# Side-chain replacements in a minibinder for a Klebsiella DUF4145 protein

The target, a DUF4145 domain-containing protein from Klebsiella (possibly one domain of it): MDENIFSGPTFSQKVREIIDMLWPESDRGCVLVASSMIEEGLLELISSFLLPPTNSKDELFHGPAAPLSSLESRIAMAYRLGLITKSVAKSLGVFRKLRNEFAHRIETVNFDSPSALNRLNEIYRLFPELSDYLDDIGKRTDNHPLPIRLKFIMFFSSNIAAIKAVKTQVVPITPLEETKI

The starting 94-residue minibinder: KKFPFEDRDARTAQALLAFLYDLAKAEFDSLDVDDEEDRELAIEILIDVSREARKIVDGYKKNIEDGEEKELLEEAFDYVVERVRDLKEEFRSR

Folding the sequences together gives this model.
């Protein structure tokens, strides 16, 4: 996964675009917006492998009976299609729990709650090279420890960009040929 | 518009700018100076990172009253500009 951080000529541009969208948000907003971007990225990734939809709405992803309407279902499908690694799938599973916590609470939520910190640290431990690199940026800029929200933004902007970048490398499934028999 | 980072705004901006520069440098280092598309992309990378650095610094300055902190933010921007200039010279020498 870590080679996706710095691969391809457009990666840094994608990261910057995602940071711009997360930057102005509250803690809750950051998590919910990041979740929406991950959901979209997984949709695009799965779609790039599958045959085109039969209608403009793409019934796999949209509608009341859509089998891939949820983050959970998109993670499972992307992993089973070999489009994301086991570590990415596991980290997104933990992220889904964080997202659900931030989405369902009425009161103000923030990253420094014990539950949020535990889930974030679980995710970061799955990507120790990126996590250590980000902490090093903090040290180099007199931000040690790196503020929790800033590390979240840097980490997830990188991971969301990486998910979107995989799409360009996917070889679509070959449809069965129709036979005259 | 107020950024969500509190009493450490100038240093937070410095960390973010360092991150953005590192990403741009990694991408720039992958480029082939002999390839026309890569030369065009190199220019785009330099413009994009410089524009984003200015945007971040200006955004932070709106929420800061302290002149010393404003100066720290401009120093962070100048750092990025100098590093971008270094990348341009490196690319020409390849």
């Amino acid at each position: 996964m870590d080679e996706n951080i710095f691969s391809g000529p457009t990666f840094s541009q994608k990261v910057r675009e995602i940071i711009d969208m997360l930057w102005p948000e509250s803690d809750r907003g950051c998590v919910l917006v990041a979740s929406s971007m991950i959901e979209e990225g997984l949709l695009e990734l799965i779609s790039s492998f599958l045959l085109p939809p039969t209608n403009s709405k793409d019934e796999l992803f949209h509608g009341p009976a859509a089998p891939l309407s949820s983050l959970e279902s998109r993670i499972a499908m992307a992993y089973r299609l070999g489009l994301i690694t086991k570590s990415v799938a596991k980290s997104l599973g933990v992220f889904r729990k964080l997202r659900n916590e931030f989405a369902h609470r009425i009161e103000t939520v923030n990253f420094d709650s014990p539950s949020a910190l535990n889930r974030l640290n679980e995710i970061y431990r799955l990507f120790p090279e990126l996590s250590d690199y980000l902490d090093d940026i903090g040290k180099r800029t007199d931000n040690h420890p790196l503020p929790i929200r800033l590390k979240f933004i840097m980490f997830f902007s990188s991971n969301i960009a990486a998910i979107k970048a995989v799409k360009t490398q996917v070889v679509p499934i070959t449809p069965l040929e129709e036979t005259k028999i | 518009k107020k950024f969500p980072f509190e009493d450490r705004d100038a240093r937070t901006a410095q960390a973010l700018l360092a991150f953005l520069y590192d990403l741009a440098k990694a991408e720039f280092d992958s480029l082939d100076v002999d390839d026309e598309e890569d030369r065009e992309l190199a220019i785009e990378i330099l413009i994009d990172v410089s524009r984003e650095a200015r945007k971040i610094v200006d955004g932070y300055k709106k929420n800061i009253e302290d002149g010393e902190e404003k100066e720290l933010l401009e120093e962070a921007f100048d750092y990025v500009v100098e590093r971008v200039r270094d990348l341009k010279e490196e690319f020409r020498s390849r």

The site was mostly helical. It combined the target's hydrophobic Val15, Ile19, Trp23, Tyr133, Leu134, Ile137, Leu150 and Met154 with its charged Arg16, Asp20, Arg140 and Asp142. The binder met it mainly with its first and second helices. Every structure and binding outcome here was computed, not measured.

## A24E

The binder's Ala24, in the first helix, only grazed the target's Ser12. With glutamate there, predicted affinity decreased sharply. Glu24 hydrogen-bonded to Ser12, but the binder's Asp48 lost its salt bridge to the target's Arg16. The larger, charged side chain may have disturbed more than its new bond repaid.

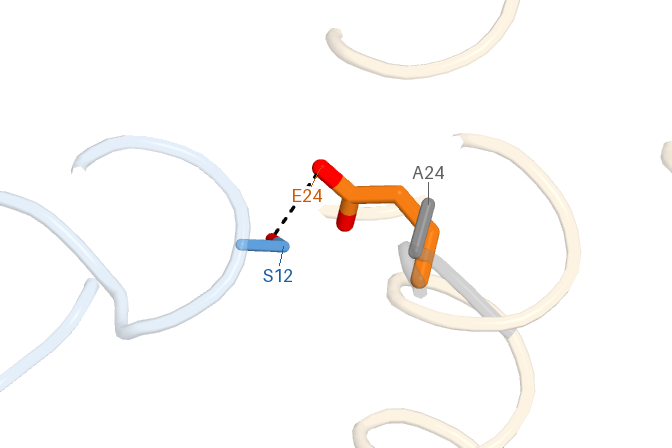
A24E beside Ser12, with the old side chain gray, the new one orange and target residues blue. These views use one predicted model apiece and draw its polar contacts as dashes; the text goes by what most predictions agree on, which may be fewer bonds.

## P4G and F19D

The binder's loop residue Pro4 lay against the target's Trp23, Pro24 and Arg149, while its first-helix Phe19 nestled among Val15, Ile19, Tyr133, Leu134, Ile137 and Met154. Replacing both made the design far less likely to bind, by the model. No reliable pose emerged. Burying a charge in that greasy pocket is the likelier cause, though the replacements were not separated.

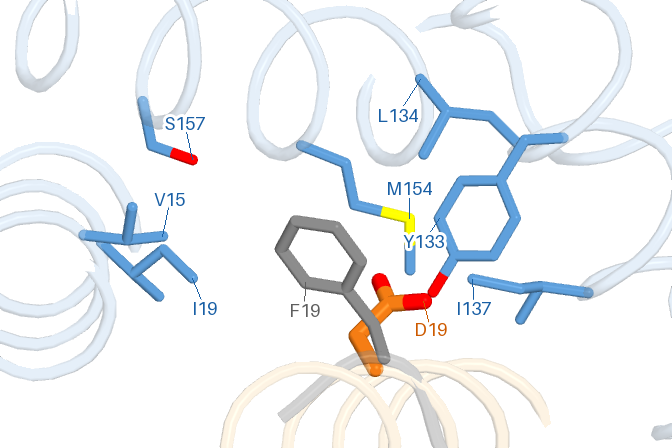
F19D, laid onto the earlier design's pose, near the target's Val15, Ile19, Tyr133, Ile137 and Met154.

## L23I

Leu23, in the binder's first helix, rested on the target's Val15. Isoleucine left predicted binding about the same, and leucine stayed. Ile23 leaned on Phe11 and Ser12 instead, apparently an even trade.

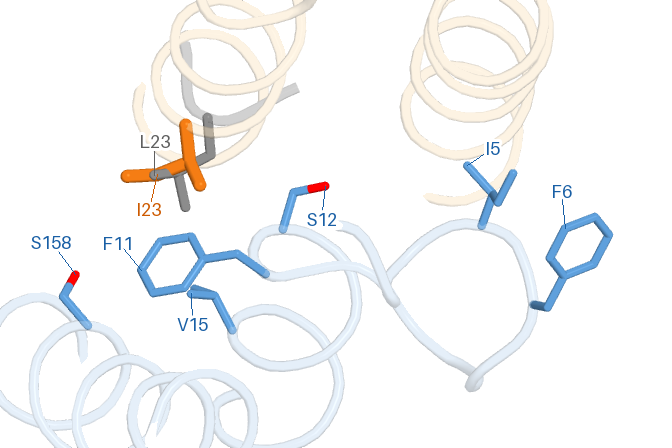
L23I near the target's Phe11, Ser12 and Val15.

## E27N

Farther along that helix, Glu27 touched the target's Thr10 and hydrogen-bonded to Ser12. The asparagine design was strongly disfavored by the calculation. Asn27 kept the hydrogen bond and touched Gly8 instead of Thr10, so glutamate's reach or charge probably mattered, perhaps because the target's Arg16 was nearby.

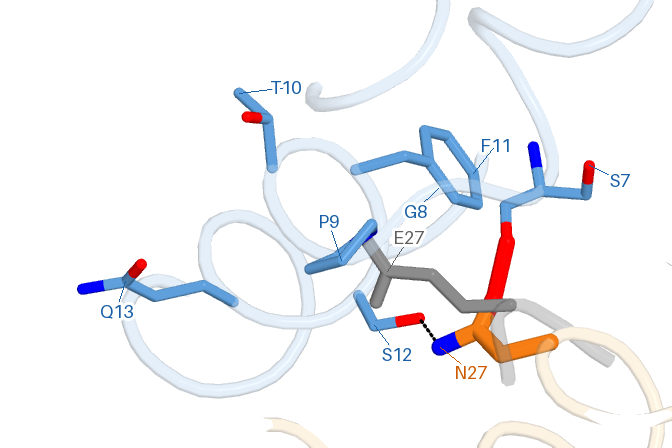
E27N near the target's Gly8, Thr10 and Ser12.

## D22E

The binder's Asp22, also in the first helix, packed against and hydrogen-bonded to the target's Tyr133 and formed a salt bridge with Arg140. With glutamate, the design was predicted to bind more weakly. Glu22 kept those interactions, but the binder's Phe19 lost touch with Tyr133, suggesting that the extra methylene spoiled a close fit.

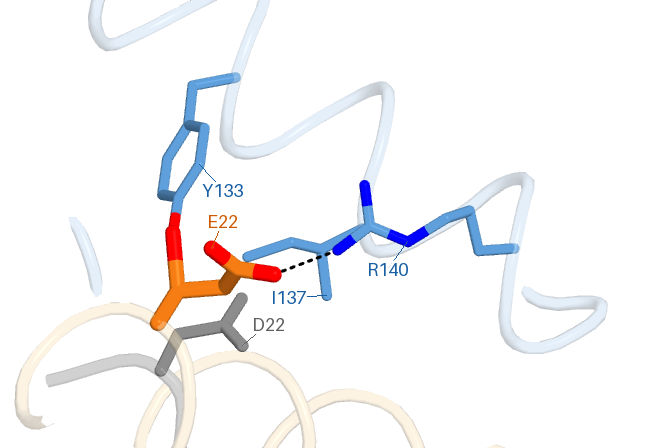
D22E with the target's Tyr133, Ile137 and Arg140.

## D22Q

Glutamine next replaced the same Asp22, the partner of the target's Tyr133 and Arg140. Predicted binding was much weaker. Gln22 still lay against Tyr133, but the hydrogen bond and salt bridge were gone. Since glutamate is similar in length and cost less, the negative charge seemed important.

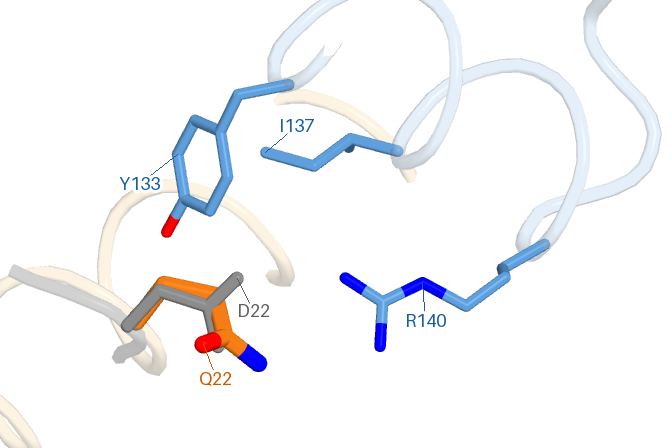
D22Q with the target's Tyr133, Ile137 and Arg140.

## S50T

Ser50, in the binder's second helix, had no lasting contact with the target. Threonine increased predicted affinity, and this design became the running best. Thr50 made no steady contact either, so any effect was probably indirect. Elsewhere, the binder's Val49 met the target's Arg16 and its Leu23 gained a backbone hydrogen bond to Ser12, while its Leu16 left Ile19.

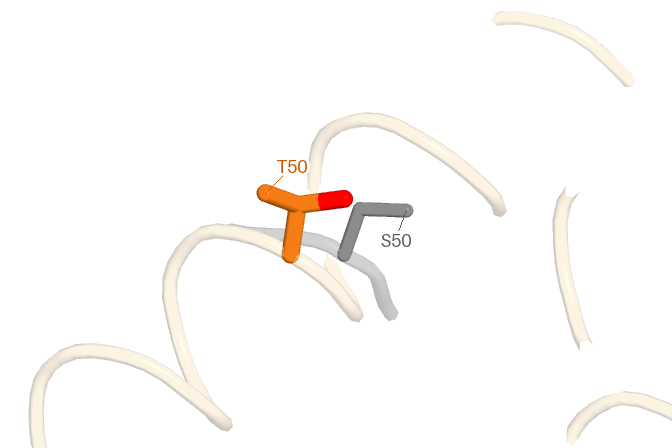
S50T, with no target residue close enough to draw.

## D48Q and I56W

In the binder's second helix, Asp48 formed a salt bridge with the target's Arg16, and Ile56 sat against Trp23. The calculation disfavored the paired replacements relative to the running best. Trp56 spread across Ile19, Asp20 and Trp23, but Gln48 hardly reached Arg16. The lost charge pair may have outweighed the added surface, or the tryptophan may itself have fitted poorly.

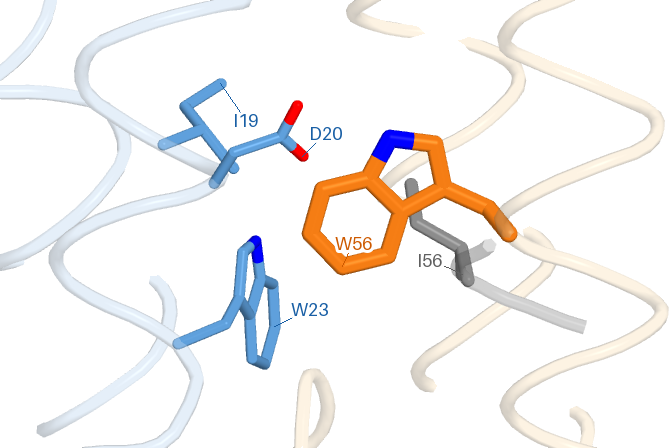
I56W near the target's Ile19, Asp20 and Trp23.

## R8E

Arg8, early in the binder's first helix, had no steady target partner. Reversing its charge made little difference to predicted affinity, and arginine was retained. Glu8 also found no partner, consistent with a position outside the interface.

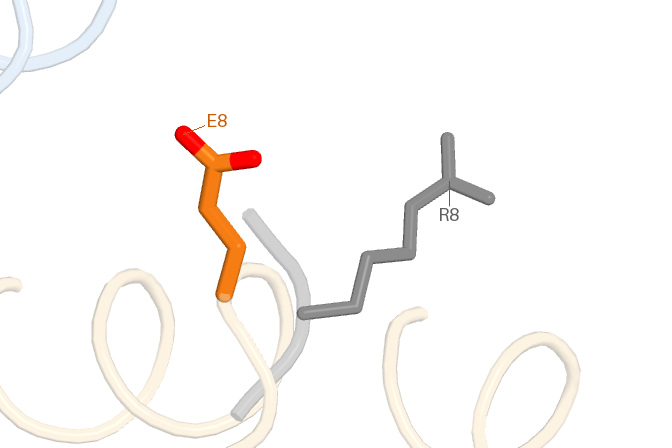
R8E, with no target residue near enough to show.

## Q14A

The binder's first-helix Gln14 packed against the target's Thr141. Trimming it to alanine weakened predicted binding. Ala14 still touched Thr141, perhaps covering less of it, and the contacts that the binder's Leu23 and Val49 had gained with S50T disappeared.

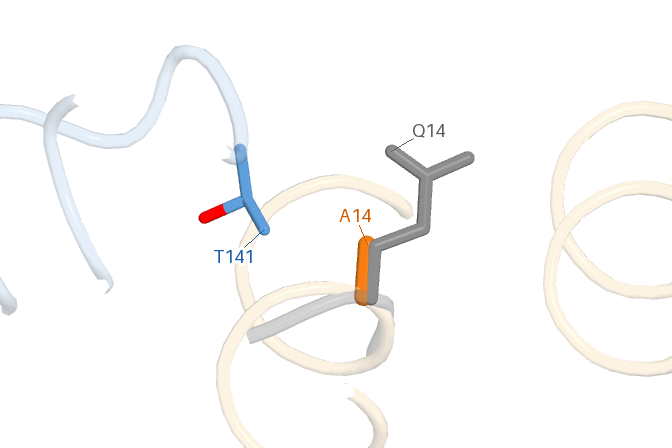
Q14A beside the target's Thr141.

## F19L

The binder's Phe19 filled the hydrophobic pocket running from the target's Val15 to Met154. With leucine, the design was predicted to bind far more weakly. Leu19 kept Tyr133, Ile137 and Met154 but missed Val15, Ile19 and Leu134. Hydrophobicity alone seemed insufficient without the ring's size and shape.

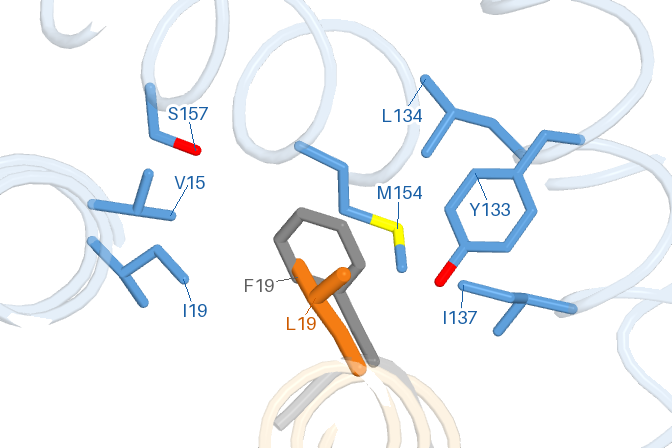
F19L among the target's Val15, Ile19, Tyr133, Leu134, Ile137 and Met154.

## A15V

A helical turn earlier, the binder's Ala15 lightly brushed the target's Ile137, Thr141, Asn143, Leu146, Leu150 and Met154. Valine brought a large decrease in predicted affinity. Val15 pressed against all of them, but the pose shifted and the binder's Asp48 lost its salt bridge to the target's Arg16. The space was probably too tight for a branched side chain.

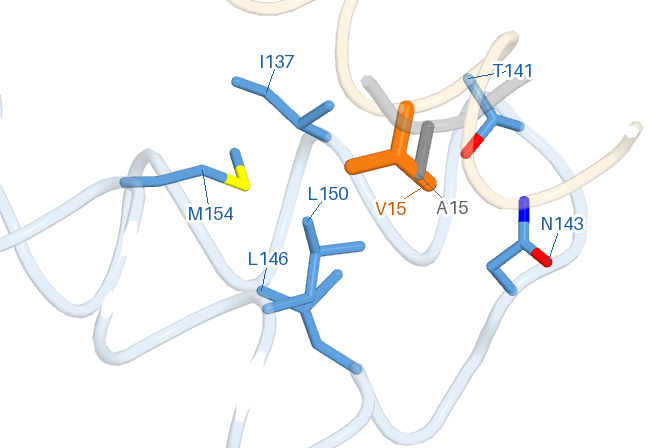
A15V among the target's Ile137, Thr141, Asn143, Leu146, Leu150 and Met154.

## E52L

Glu52, in the binder's second helix, lay against the target's Asp20, putting like charges together. The leucine design was more likely to bind, by the model, and became the running best, keeping Thr50. Leu52 packed on Arg16 and Asp20. It probably relieved the repulsion while covering the nonpolar parts of those side chains.

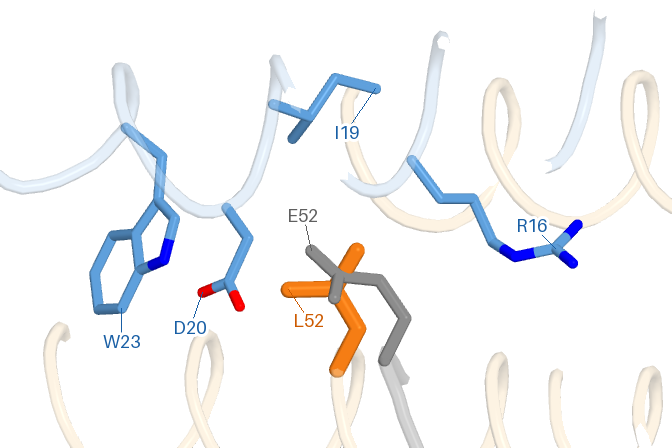
E52L near the target's Arg16, Ile19, Asp20 and Trp23.

## S30P

At the end of the binder's first helix, Ser30 skimmed the target's Gly8 and Pro9. Predicted binding was essentially unchanged with proline, which was not carried forward. Pro30 made the same faint contacts, although the binder's Leu31 left Pro9. A helix end may simply tolerate proline better than its middle would.

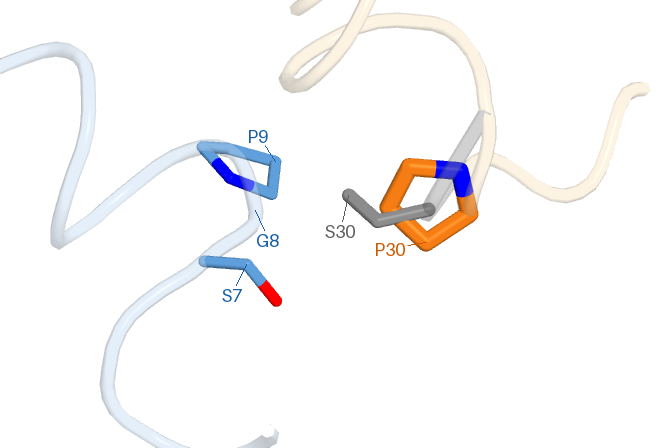
S30P near the target's Ser7, Gly8 and Pro9.

## P4E and A18S

By now the binder's loop residue Pro4 had no steady target contact, and its first-helix Ala18 only brushed the target's Ile137 and Thr141. With both replaced, the design was predicted to bind more tightly and became the running best. Glu4 barely reached Asp142, whereas Ser18 hydrogen-bonded to Arg140, and the binder's Gln14 and Ala15 settled against Thr141. The new bond is a plausible contributor, but neither replacement was tried alone.

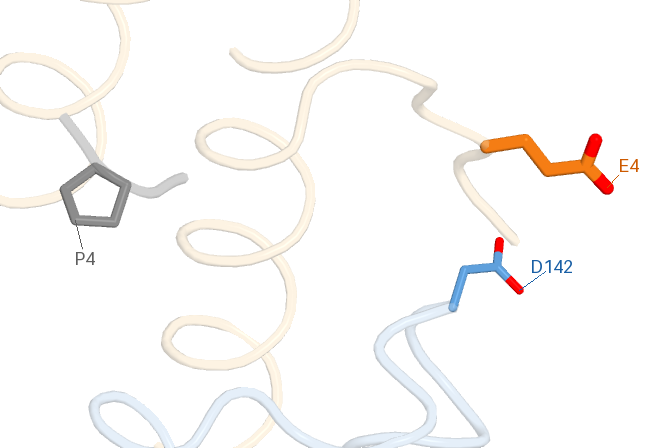
P4E near the target's Asp142, with the old binder laid onto the new pose.

## D22Q alongside Ser18

Glutamine was tried again at the binder's Asp22, which still bonded to the target's Tyr133 and Arg140. Predicted affinity decreased steeply, and aspartate stayed. Gln22 scarcely touched either residue, and the binder's Ser18 also lost its bond to Arg140. Aspartate may have held the arginine where serine could reach it.

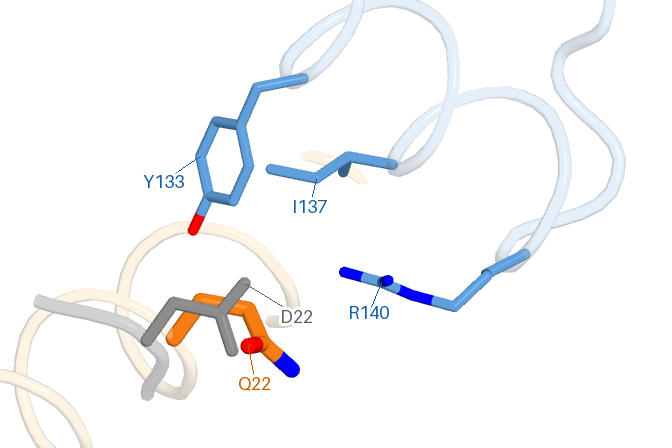
D22Q in the Ser18 design, with the target's Tyr133, Ile137 and Arg140.

## The final design

The overall best carried P4E, A18S, S50T and E52L. Its predicted binding was far stronger than the starting design's, and its interface was modeled with confidence.

Its sequence: KKFEFEDRDARTAQALLSFLYDLAKAEFDSLDVDDEEDRELAIEILIDVTRLARKIVDGYKKNIEDGEEKELLEEAFDYVVERVRDLKEEFRSR

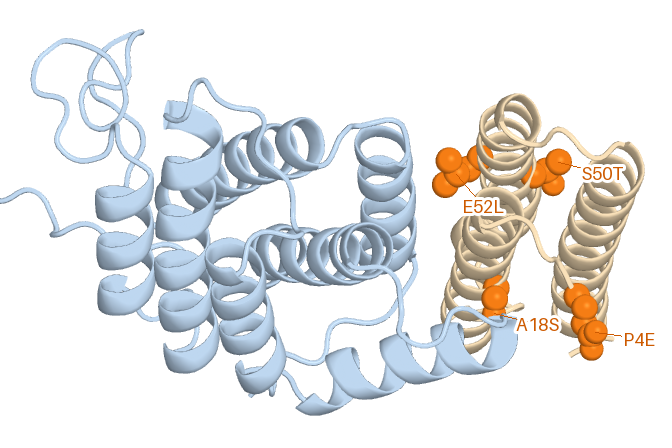
The final complex, target pale blue and binder pale orange, with side chains that differ from the start as orange spheres.

## What this target wants

The predictions favored a first helix anchored by phenylalanine at binder position 19, filling the pocket around the target's Val15, Ile19, Tyr133, Leu134, Ile137 and Met154. Beside it, they favored the short, charged Asp22 against the target's Tyr133 and Arg140. Serine at binder position 18 also bonded to Arg140, though its benefit was seen only together with Glu4.

Elsewhere on that helix, the calculation preferred glutamine at 14, small alanines at 15 and 24, and glutamate at 27, which formed a salt bridge with the target's Arg16 in the final model. Position 23 accepted leucine or isoleucine. On the second helix, it preferred leucine to an acid at 52, facing the target's Asp20, and threonine at 50, for reasons the contacts left unclear. The binder's Lys55 paired with Asp20, while its Ile56 and Tyr60 covered Trp23.

The predictions argued against shrinking Phe19, lengthening or neutralizing Asp22, shortening Glu27 to asparagine, and crowding positions 15 and 24. Added contact did not by itself strengthen predicted binding, especially when an existing salt bridge was lost along the way.